Engineer: A tryptophan sits on a strand of this site, beside a helix bearing a tyrosine and a glutamate. The target is a PadR N-terminal domain-containing transcription regulator from Amycolatopsis, and the binder is an antibody Fv.

Target: MRSTREMRKLAAVLLAGTAEARFYGDDLRRATHVHRRRLYPLLTLLLERGWLTDGWDGPAPAEPKRYFVLTDVGRRELARP

Starting Fv: VH: EVKLEESGGGLVQPGGSLKLSCAASGFTISDYSMSWVRQTPDKRLELVAATFGDRGTTYYPDSVKGRFTISRDRAKNTLYLQMSSLKSEDTAMYYCTRGSRYYSTRFAYWGQGTLVTVSA VL: DIVMTQSQKFMSTSVGDRVTVTCKASQNVYMFLAWYQQKPGQSPKGLIYSATFRLSGVPDRFIGSGSGTDFTLTISNVQSGDLAEYFCQQAFTVPFTFGAGTKLELK

Predicted complex (target, then binder):
């Protein structure tokens, strides 16, 4: 796959987190050095596969902010050699 | 089967209050993000209240903030919208919605709607 | 707020035709774009999520495409049951906002 390098970068960041880790889009972009235009399609693919879930943090008064969580299935699949 | 059934709509005077209910079946409401979306007479759709994620964080747009409150009753598996200080522009069909397991699909399931009419 | 613009309020078509409904976002929403169908007298129904993915039970003649600010919903082999109003909605940031709708009518 043409995006294997970028997927490996994203997987490394996701796998480094705890089971409960919440990943924010800007943090993922900075940690992976993957451009937003390429990062968000990868995140969408992982959401569709059920390898990520998303949610929103939002204590008032701040606007809710989207985060991603690696699922048990996603952790297993991304860890495969 | 996912089912959402709204009730509690009706005719109310400006400044009045109304409480909408959404009875949910086929799933547990605390496991999903839930929302109220309204459709005004000109058919425009607007999110008016939402719950988010496992923490139950709420969101309201400026148009209803301070006047509307979303809440849920876990025992009855029911979502509520408490509306106060109602205005004529709040006249709309109010829909209860649930997201899918993908979360990016916030309005995957819609109830039949309940009509709220605010007029003097 | 992100403004979602559906420039065509009405579109006329015939059974068997191919139609394309357009949607523009006022700023980049990446792939976080959904489409809804509302038939006369009914509540809206989810159709497409994440710009291109069909919800369960949606026929494959409904094709979502686009990213960033420009999105389309293409309906191939239009059937009488597809005569409805179609709304786009950005799911990138709150408030989640909808287009004003495009009504598909029979010629």
């Amino acid at each position: 796959m043409r995006s294997t390098r970028e997927m490996r970068k994203l997987a490394a960041v996701l796998l480094a987190g705890t089971a409960e880790a919440r990943f924010y889009g800007d943090d993922l972009r900075r940690a992976t050095h993957v451009h937003r235009r390429r990062l968000y399609p990868l995140l969408t693919l992982l959401l569709e596969r059920g390898w990520l879930t998303d949610g929103w943090d939002g204590p008032a008064p701040a606007e809710p902010k989207r985060y991603f969580v690696l699922t048990d299935v996603g952790r297993r699949e991304l860890a495969r050699p | 089967e996912v089912k959402l059934e709204e009730s509690g709509g009706g005719l109310v005077q400006p400044g009045g209050s109304l409480k909408l209910s959404c009875a949910a079946s086929g799933f547990t409401i605390s496991d999903y993000s839930m929302s109220w979306v309204r459709q005004t007479p000109d058919k425009r759709l607007e999110l008016v209240a939402a719950t988010f994620g496992d923490r139950g964080t709420t969101y309201y747009p400026d148009s209803v903030k301070g006047r509307f409150t979303i809440s849920r009753d876990r025992a009855k598996n029911t979502l509520y919208l408490q509306m106060s200080s109602l205005k004529s522009e709040d006249t709309a069909m109010y829909y209860c919605t649930r997201g899918s397991r993908y979360y990016s699909t916030r309005f995957a399931y819609w109830g039949q709607g309940t009509l709220v009419t605010v007029s003097a | 707020d992100i403004v979602m613009t559906q420039s065509q309020k009405f579109m006329s078509t015939s059974v068997g035709d191919r139609v394309t409904v357009t949607c523009k976002a006022s700023q980049n929403v990446y792939m976080f774009l959904a489409w809804y169908q509302q038939k006369p007298g009914q509540s809206p129904k989810g159709l497409i999520y994440s710009a291109t993915f069909r919800l369960s039970g949606v026929p494959d003649r409904f094709i979502g495409s686009g990213s960033g600010t420009d999105f389309t919903l293409t309906i191939s082999n239009v059937q009488s049951g597809d005569l409805a109003e179609y709304f786009c909605q950005q799911a990138f940031t709150v408030p989640f906002t909808f287009g004003a709708g495009t009504k598909l009518e029979l010629k």

Analyst: Every structure and binding effect here is computed, not measured. H: and L: mark the heavy and light chains, each numbered sequentially, and target residues have no prefix. The template is the best design so far.

Engineer: Take H:R101V, L:F32G and L:V94T. H:R101 has no steady contact, L:F32 rests on Y40 and R66, and L:V94 meets W56, E63 and P64.

Analyst: The variant is strongly disfavored by the calculation and has no reliable pose. Glycine removes a ring and threonine adds polarity beside W56; either could be costly.

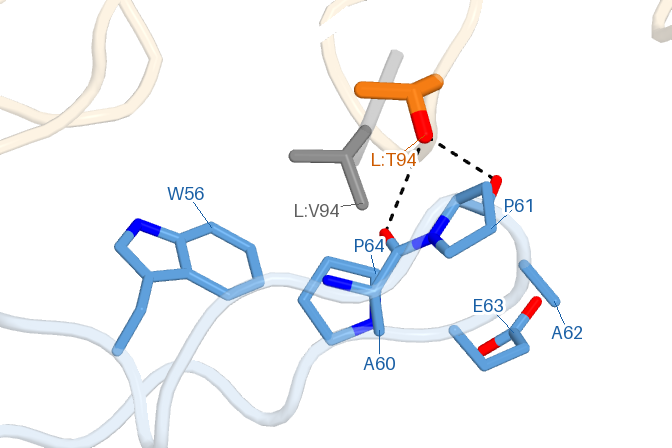
L:V94T near W56, E63 and P64, with the old side chain gray, the new one orange and target residues blue. Here and below, any dashes link polar atoms that lie close in one sampled model; the text counts only contacts that most of the models share.

Engineer: What about H:F52K with L:F32W? H:F52 lies against W56 and P64, and L:F32 against Y40 and R66.

Analyst: They come out far behind in the prediction, with placement uncertain. Lysine may suit the nonpolar patch poorly, or tryptophan may be too bulky beside Y40.

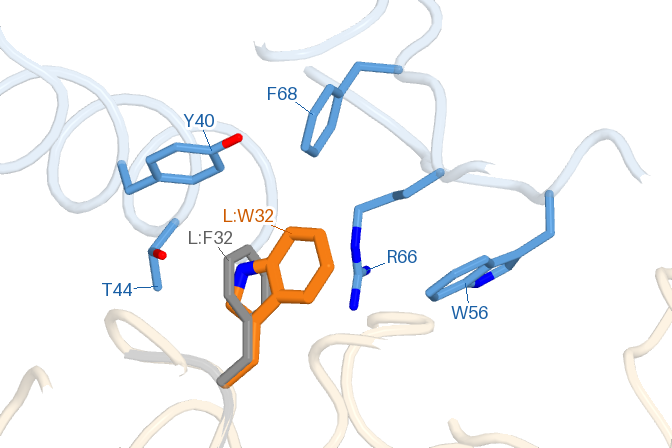
L:F32W with Y40, T44, W56, R66 and F68.

Engineer: And L:Y30R with L:F92Y? Both original rings touch Y40, and L:Y30 also reaches R36.

Analyst: The pair is predicted to destabilize the complex severely. No dependable pose emerges, though repulsion between the new arginine and R36 is plausible.

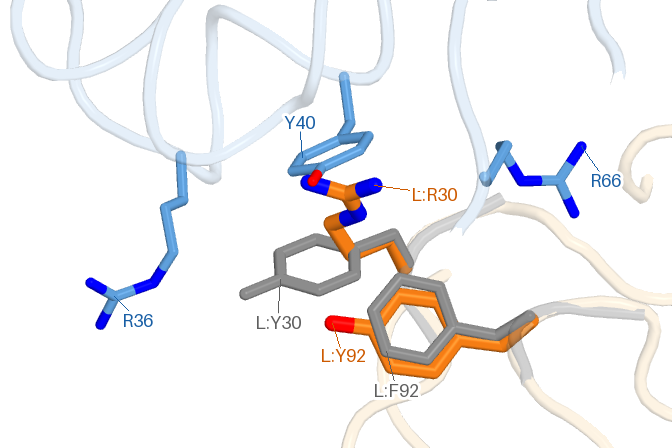
L:Y30R and L:F92Y with R36, Y40 and R66.

Engineer: Consider L:Y30S and L:F32Q, both at Y40 contacts, plus L:F53Y, where the ring leans on E48.

Analyst: This is predicted to be very harmful, and the Fv finds no clear position. Small or polar replacements probably leave Y40 poorly covered.

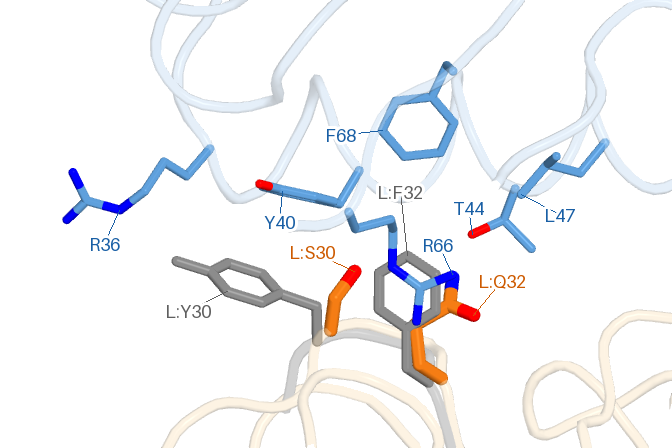
L:F32Q and L:Y30S near R36, Y40, T44 and R66.

Engineer: How do H:Y59N and H:R101P fare? H:Y59 rests on P64, while H:R101 has no regular partner.

Analyst: They fall far behind in the prediction, without a trustworthy pose. Asparagine gives up ring packing against proline, and the new proline could distort CDR-H3.

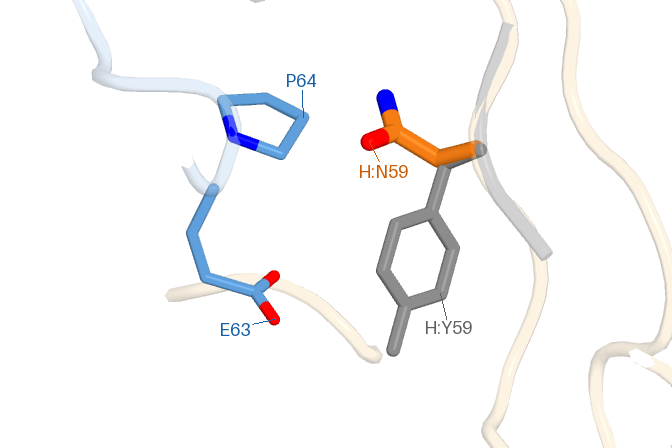
H:Y59N with E63 and P64.

Engineer: Next are H:R55N and L:V94L. H:R55 sits near the like-charged R22, and L:V94 touches W56, E63 and P64.

Analyst: The calculation strongly favors this variant, which becomes the template. H:N55 only grazes R22 and D57, L:L94 covers W56 and P64, and L:S50 now meets E48. Relieved repulsion and a better nonpolar fit may both contribute.

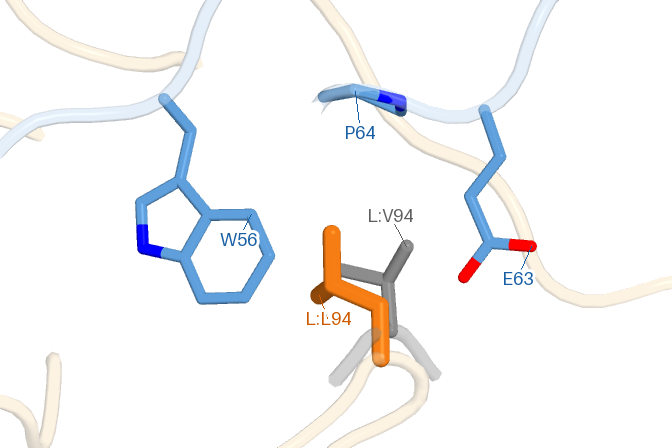
L:V94L with W56, E63 and P64.

Engineer: What of L:F53Y with L:F92G? L:F53 contacts E48, while L:F92 lies on Y40 and hydrogen-bonds to R66 through its backbone.

Analyst: The prediction puts them far behind and leaves the pose unresolved. I suspect the glycine, which removes a ring and loosens the backbone facing R66.

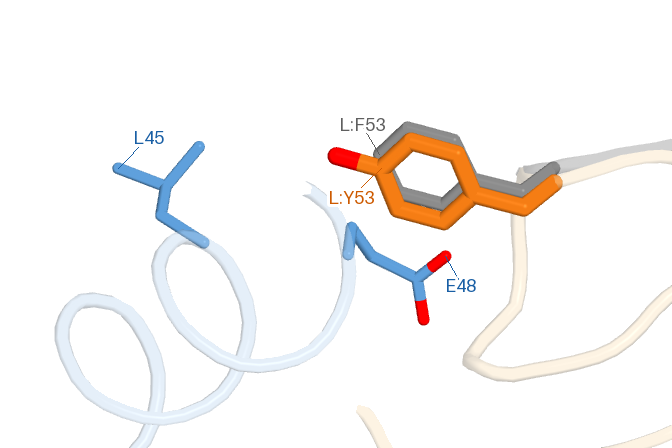
L:F53Y with L45 and E48.

Engineer: Try L:Y30G, L:F32G and L:F92E. These rings surround Y40; L:Y30 also touches R36 and R37, and the others R66.

Analyst: That is heavily disfavored by the calculation, with no convincing pose. Glutamate might complement the nearby arginines, but apparently cannot replace the aromatic cluster.

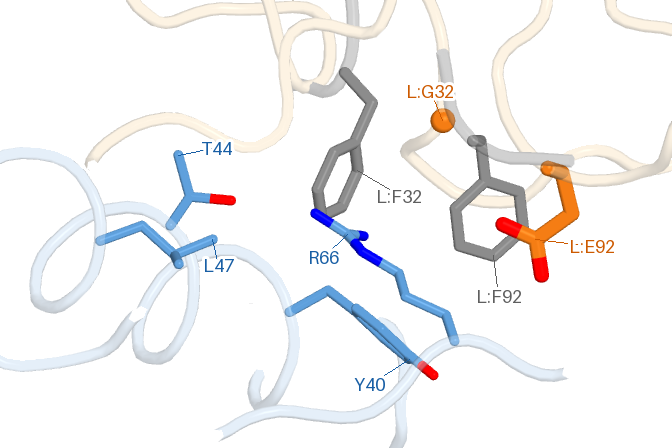
L:F92E and L:F32G with Y40, T44, L47 and R66.

Engineer: How about H:T57V, H:R101K and H:Y103S? H:T57 contacts D57 and P64, H:R101 brushes T53, and H:Y103 skims E48 and D54.

Analyst: Together they are predicted to stabilize the complex and are carried forward. H:V57 and H:K101 keep the same neighbors, while H:S103 hydrogen-bonds to D54. That bond may help, as may valine's nonpolar surface against P64.

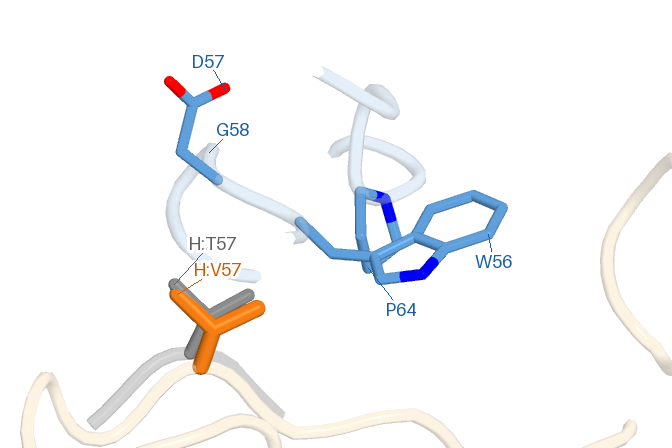
H:T57V with W56, D57, G58 and P64.

Engineer: Now H:V57K, H:Y102D and L:S50A. H:V57 touches D57 and P64, and L:S50 hydrogen-bonds to E48. H:Y102 covers G50 and T53 and pairs backbones with D54.

Analyst: These are predicted to be very harmful, and no firm pose results. Alanine cannot bond to E48 as serine does, and aspartate near D54 could be repelled.

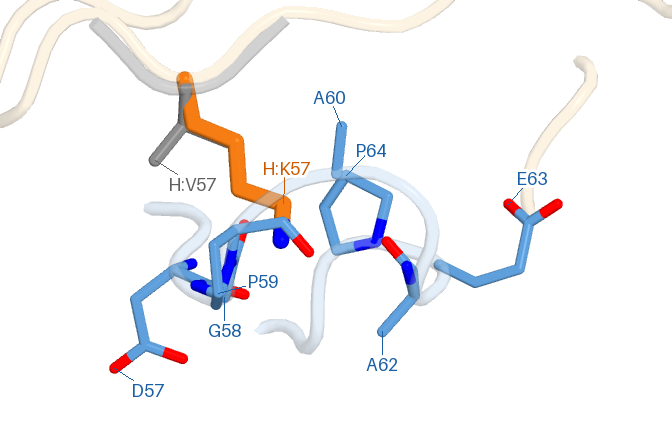
H:V57K near D57, G58, E63 and P64.

Engineer: And L:A91V with L:L94Y? The backbone of L:A91 bonds to R66, and L:L94 sits on W56 and P64.

Analyst: The calculation disfavors the pair. L:V91 keeps the bond, but L:Y94 touches only W56. H:S103 loses its bond to D54 and L:F32 its contact with T44, so the added bulk may shift the Fv.

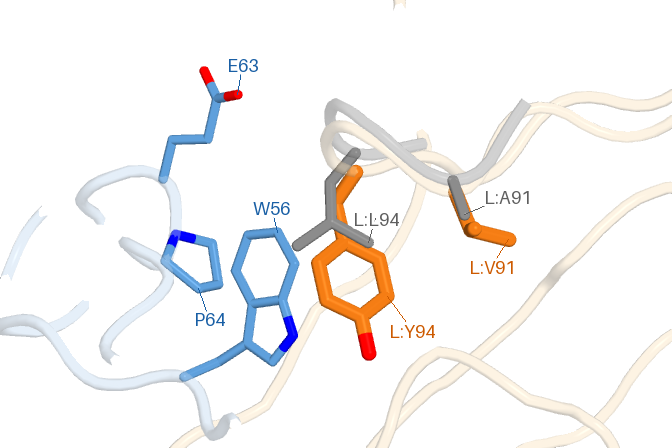
L:L94Y and L:A91V with W56, E63 and P64.

Engineer: Take L:F32N, L:S50G and L:F53L. L:F32 contacts Y40, T44 and R66, L:S50 bonds to E48, and L:F53 lies over L45 and E48.

Analyst: They are predicted to destabilize the complex greatly. All the replacements merely graze the helix, and the L:A91–R66 and H:S103–D54 bonds disappear. New heavy-chain contacts with W56 and R66 seem unable to offset the weakened hold on the helix.

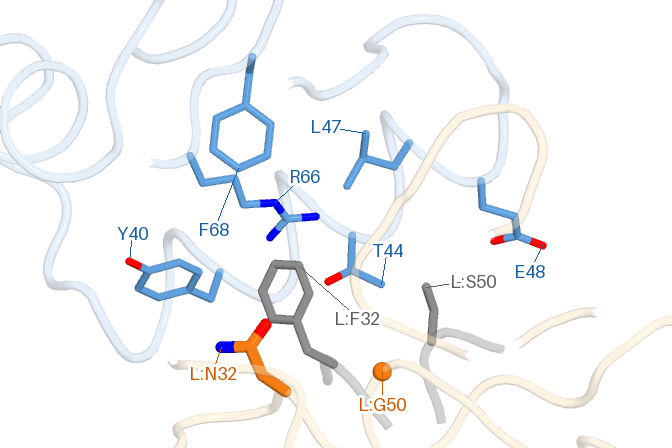
L:F32N and L:S50G near Y40, T44, E48 and R66.

Engineer: What about H:Y102H, H:R106F and L:Y30R? H:Y102 lies along G50, T53 and D54, H:R106 forms a salt bridge with E48, and L:Y30 meets R36, R37 and Y40.

Analyst: This variant lands far behind in the prediction. H:H102 leaves D54 to bond with the backbone of L47 and E48, H:F106 has no lasting contact, and L:R30 keeps Y40 but approaches R36. E48 gains a bond from L:Y49 but loses L:S50. The missing salt bridge and added repulsion are likely costs.

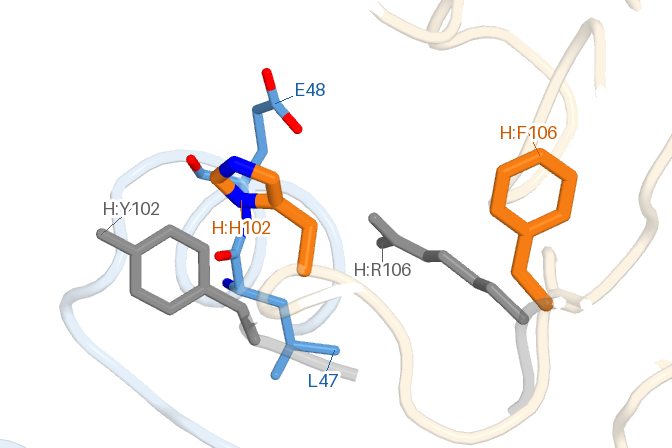
H:Y102H and H:R106F with L47 and E48.

Engineer: Consider L:S50T and L:L94V. The serine bonds to E48, and the leucine covers W56 and P64.

Analyst: Both look conservative, yet the pair is predicted to be very harmful. L:T50 moves to T44 and L:V94 to E63. CDR-H3 loses its E48 salt bridge and the bonds from H:Y102 and H:S104 to D54, despite gains in CDR-H2. Branching close to the backbone may fit poorly at either position.

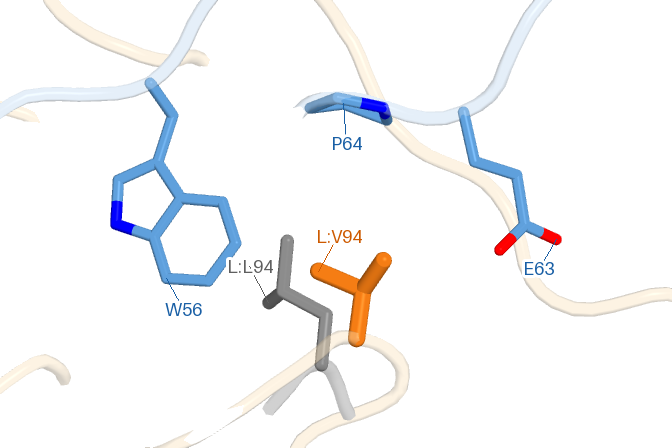
L:L94V with W56, E63 and P64.

Engineer: How do H:D54E, L:L55A and L:A91S do? The first two positions have no steady target contact here, and L:A91 bonds to R66 through its backbone.

Analyst: They come out ahead in the prediction and form the new template. H:E54 and L:A55 still lack partners, L:S91 keeps the backbone bond, and H:S103 loses its bond to D54, so that one appears dispensable. The contacts do not explain the gain.

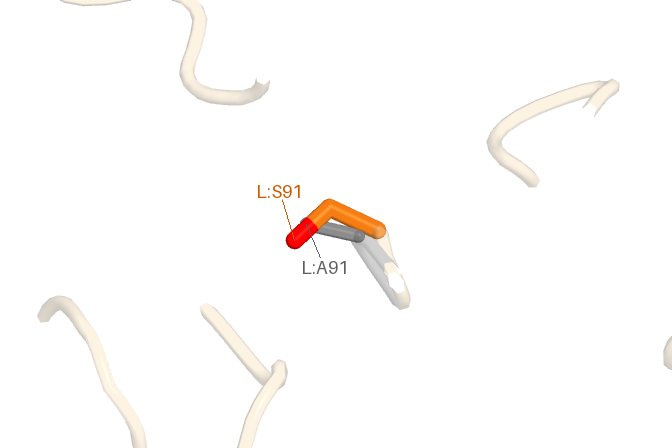
L:A91S, with no target residue close enough to be drawn.

Engineer: And H:R106K, L:F53Y and L:S91M? H:R106 pairs with E48, L:F53 touches L45 and E48, and the L:S91 backbone bonds to R66.

Analyst: The set is predicted to be harmless, with no clear gain, so the template stays. Lysine keeps the salt bridge, methionine the backbone bond, and tyrosine the E48 contact. H:S104 trades a bond to W56 for one to the D54 backbone, and contacts with L45 and from L:F32 to T44 lapse. Preserving the main interactions probably suffices.

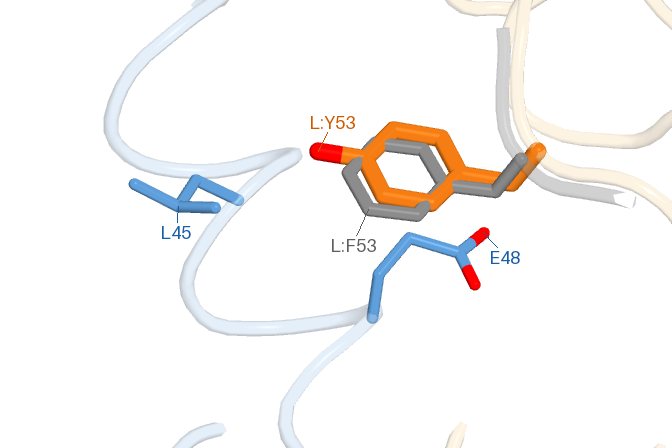
L:F53Y with L45 and E48.

Engineer: What of L:Y30F, L:F53Y and L:F92D? L:Y30 touches R36, R37 and Y40, L:F53 touches L45 and E48, and L:F92 lies on Y40 while bonding to R66.

Analyst: This combination is predicted to destabilize the complex. L:F30 loses R37, L:Y53 loses L45, L:F32 loses T44, and L:D92 keeps only the backbone bond. Since L:F53Y also appears in a neutral variant, the other two mutations are likelier causes.

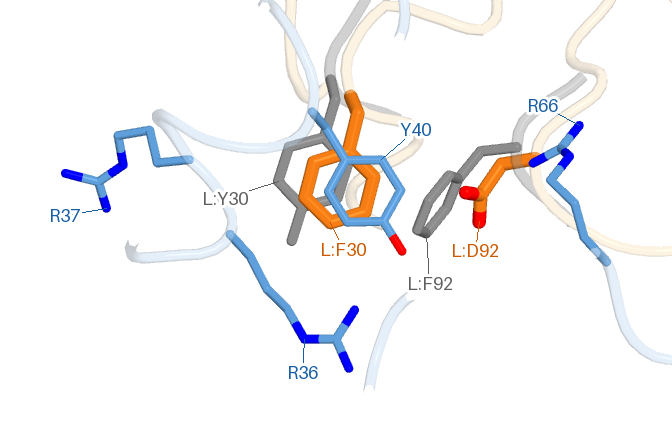
L:Y30F and L:F92D with R36, R37, Y40 and R66.

Engineer: Take H:Y102T, H:S103Y and H:T105S. H:Y102 covers G50, T53 and T71 and pairs backbones with D54, H:S103 brushes D54, and H:T105 rests on W56.

Analyst: The variant comes out about level in the prediction and is not kept. H:T102 retains T53 and the backbone pairing, H:Y103 meets L47, and H:S105 hydrogen-bonds to D54, W56 and R66. These gains may balance the lost ring contacts.

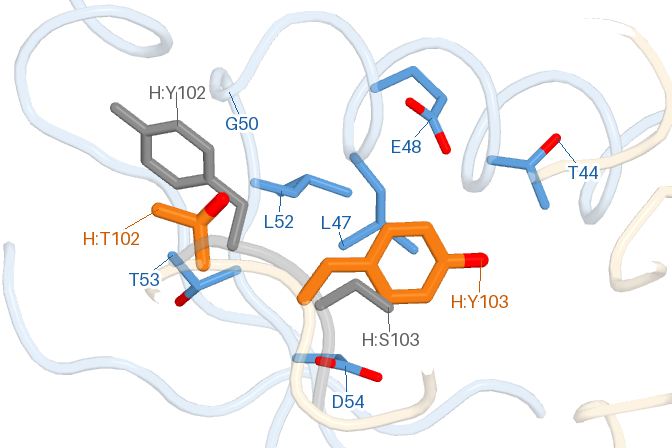
H:Y102T and H:S103Y near L47, G50, T53 and D54.

Engineer: Which design is best overall?

Analyst: The current template, which is far ahead of the start in the prediction and has a confidently modelled interface. It carries H:D54E, H:R55N, H:T57V, H:R101K, H:Y103S, L:L55A, L:A91S and L:V94L.

Final Fv: VH: EVKLEESGGGLVQPGGSLKLSCAASGFTISDYSMSWVRQTPDKRLELVAATFGENGVTYYPDSVKGRFTISRDRAKNTLYLQMSSLKSEDTAMYYCTRGSKYSSTRFAYWGQGTLVTVSA VL: DIVMTQSQKFMSTSVGDRVTVTCKASQNVYMFLAWYQQKPGQSPKGLIYSATFRASGVPDRFIGSGSGTDFTLTISNVQSGDLAEYFCQQSFTLPFTFGAGTKLELK

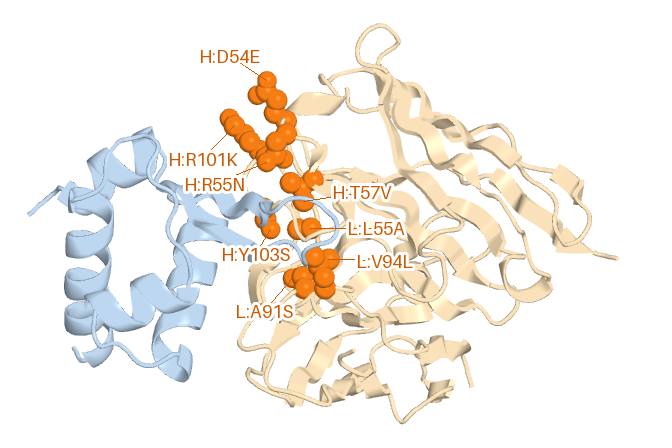
The whole final complex, with the target pale blue, the binder pale orange and side chains that differ from the start as orange spheres.

Engineer: So what does this target want from a binder?

Analyst: Mutations always come in groups, so individual roles are inferred. The predictions favor rings around Y40, from L:Y30, L:F32 and L:F92, and nonpolar cover for W56 and P64, from H:F52, H:V57, L:L94 and L:F96. At E48 they favor the small hydroxyl of L:S50, a ring at L:53, and arginine or lysine at H:106. Backbone bonds from H:102 to D54 and from L:91 to R66 tolerate different side chains, and H:S104 adds hydrogen bonds to D54 and W56.

The predictions argue against stripping the rings from Y40, placing arginine beside R22 or R36, removing the partners of E48, or exchanging L:L94 for valine or tyrosine.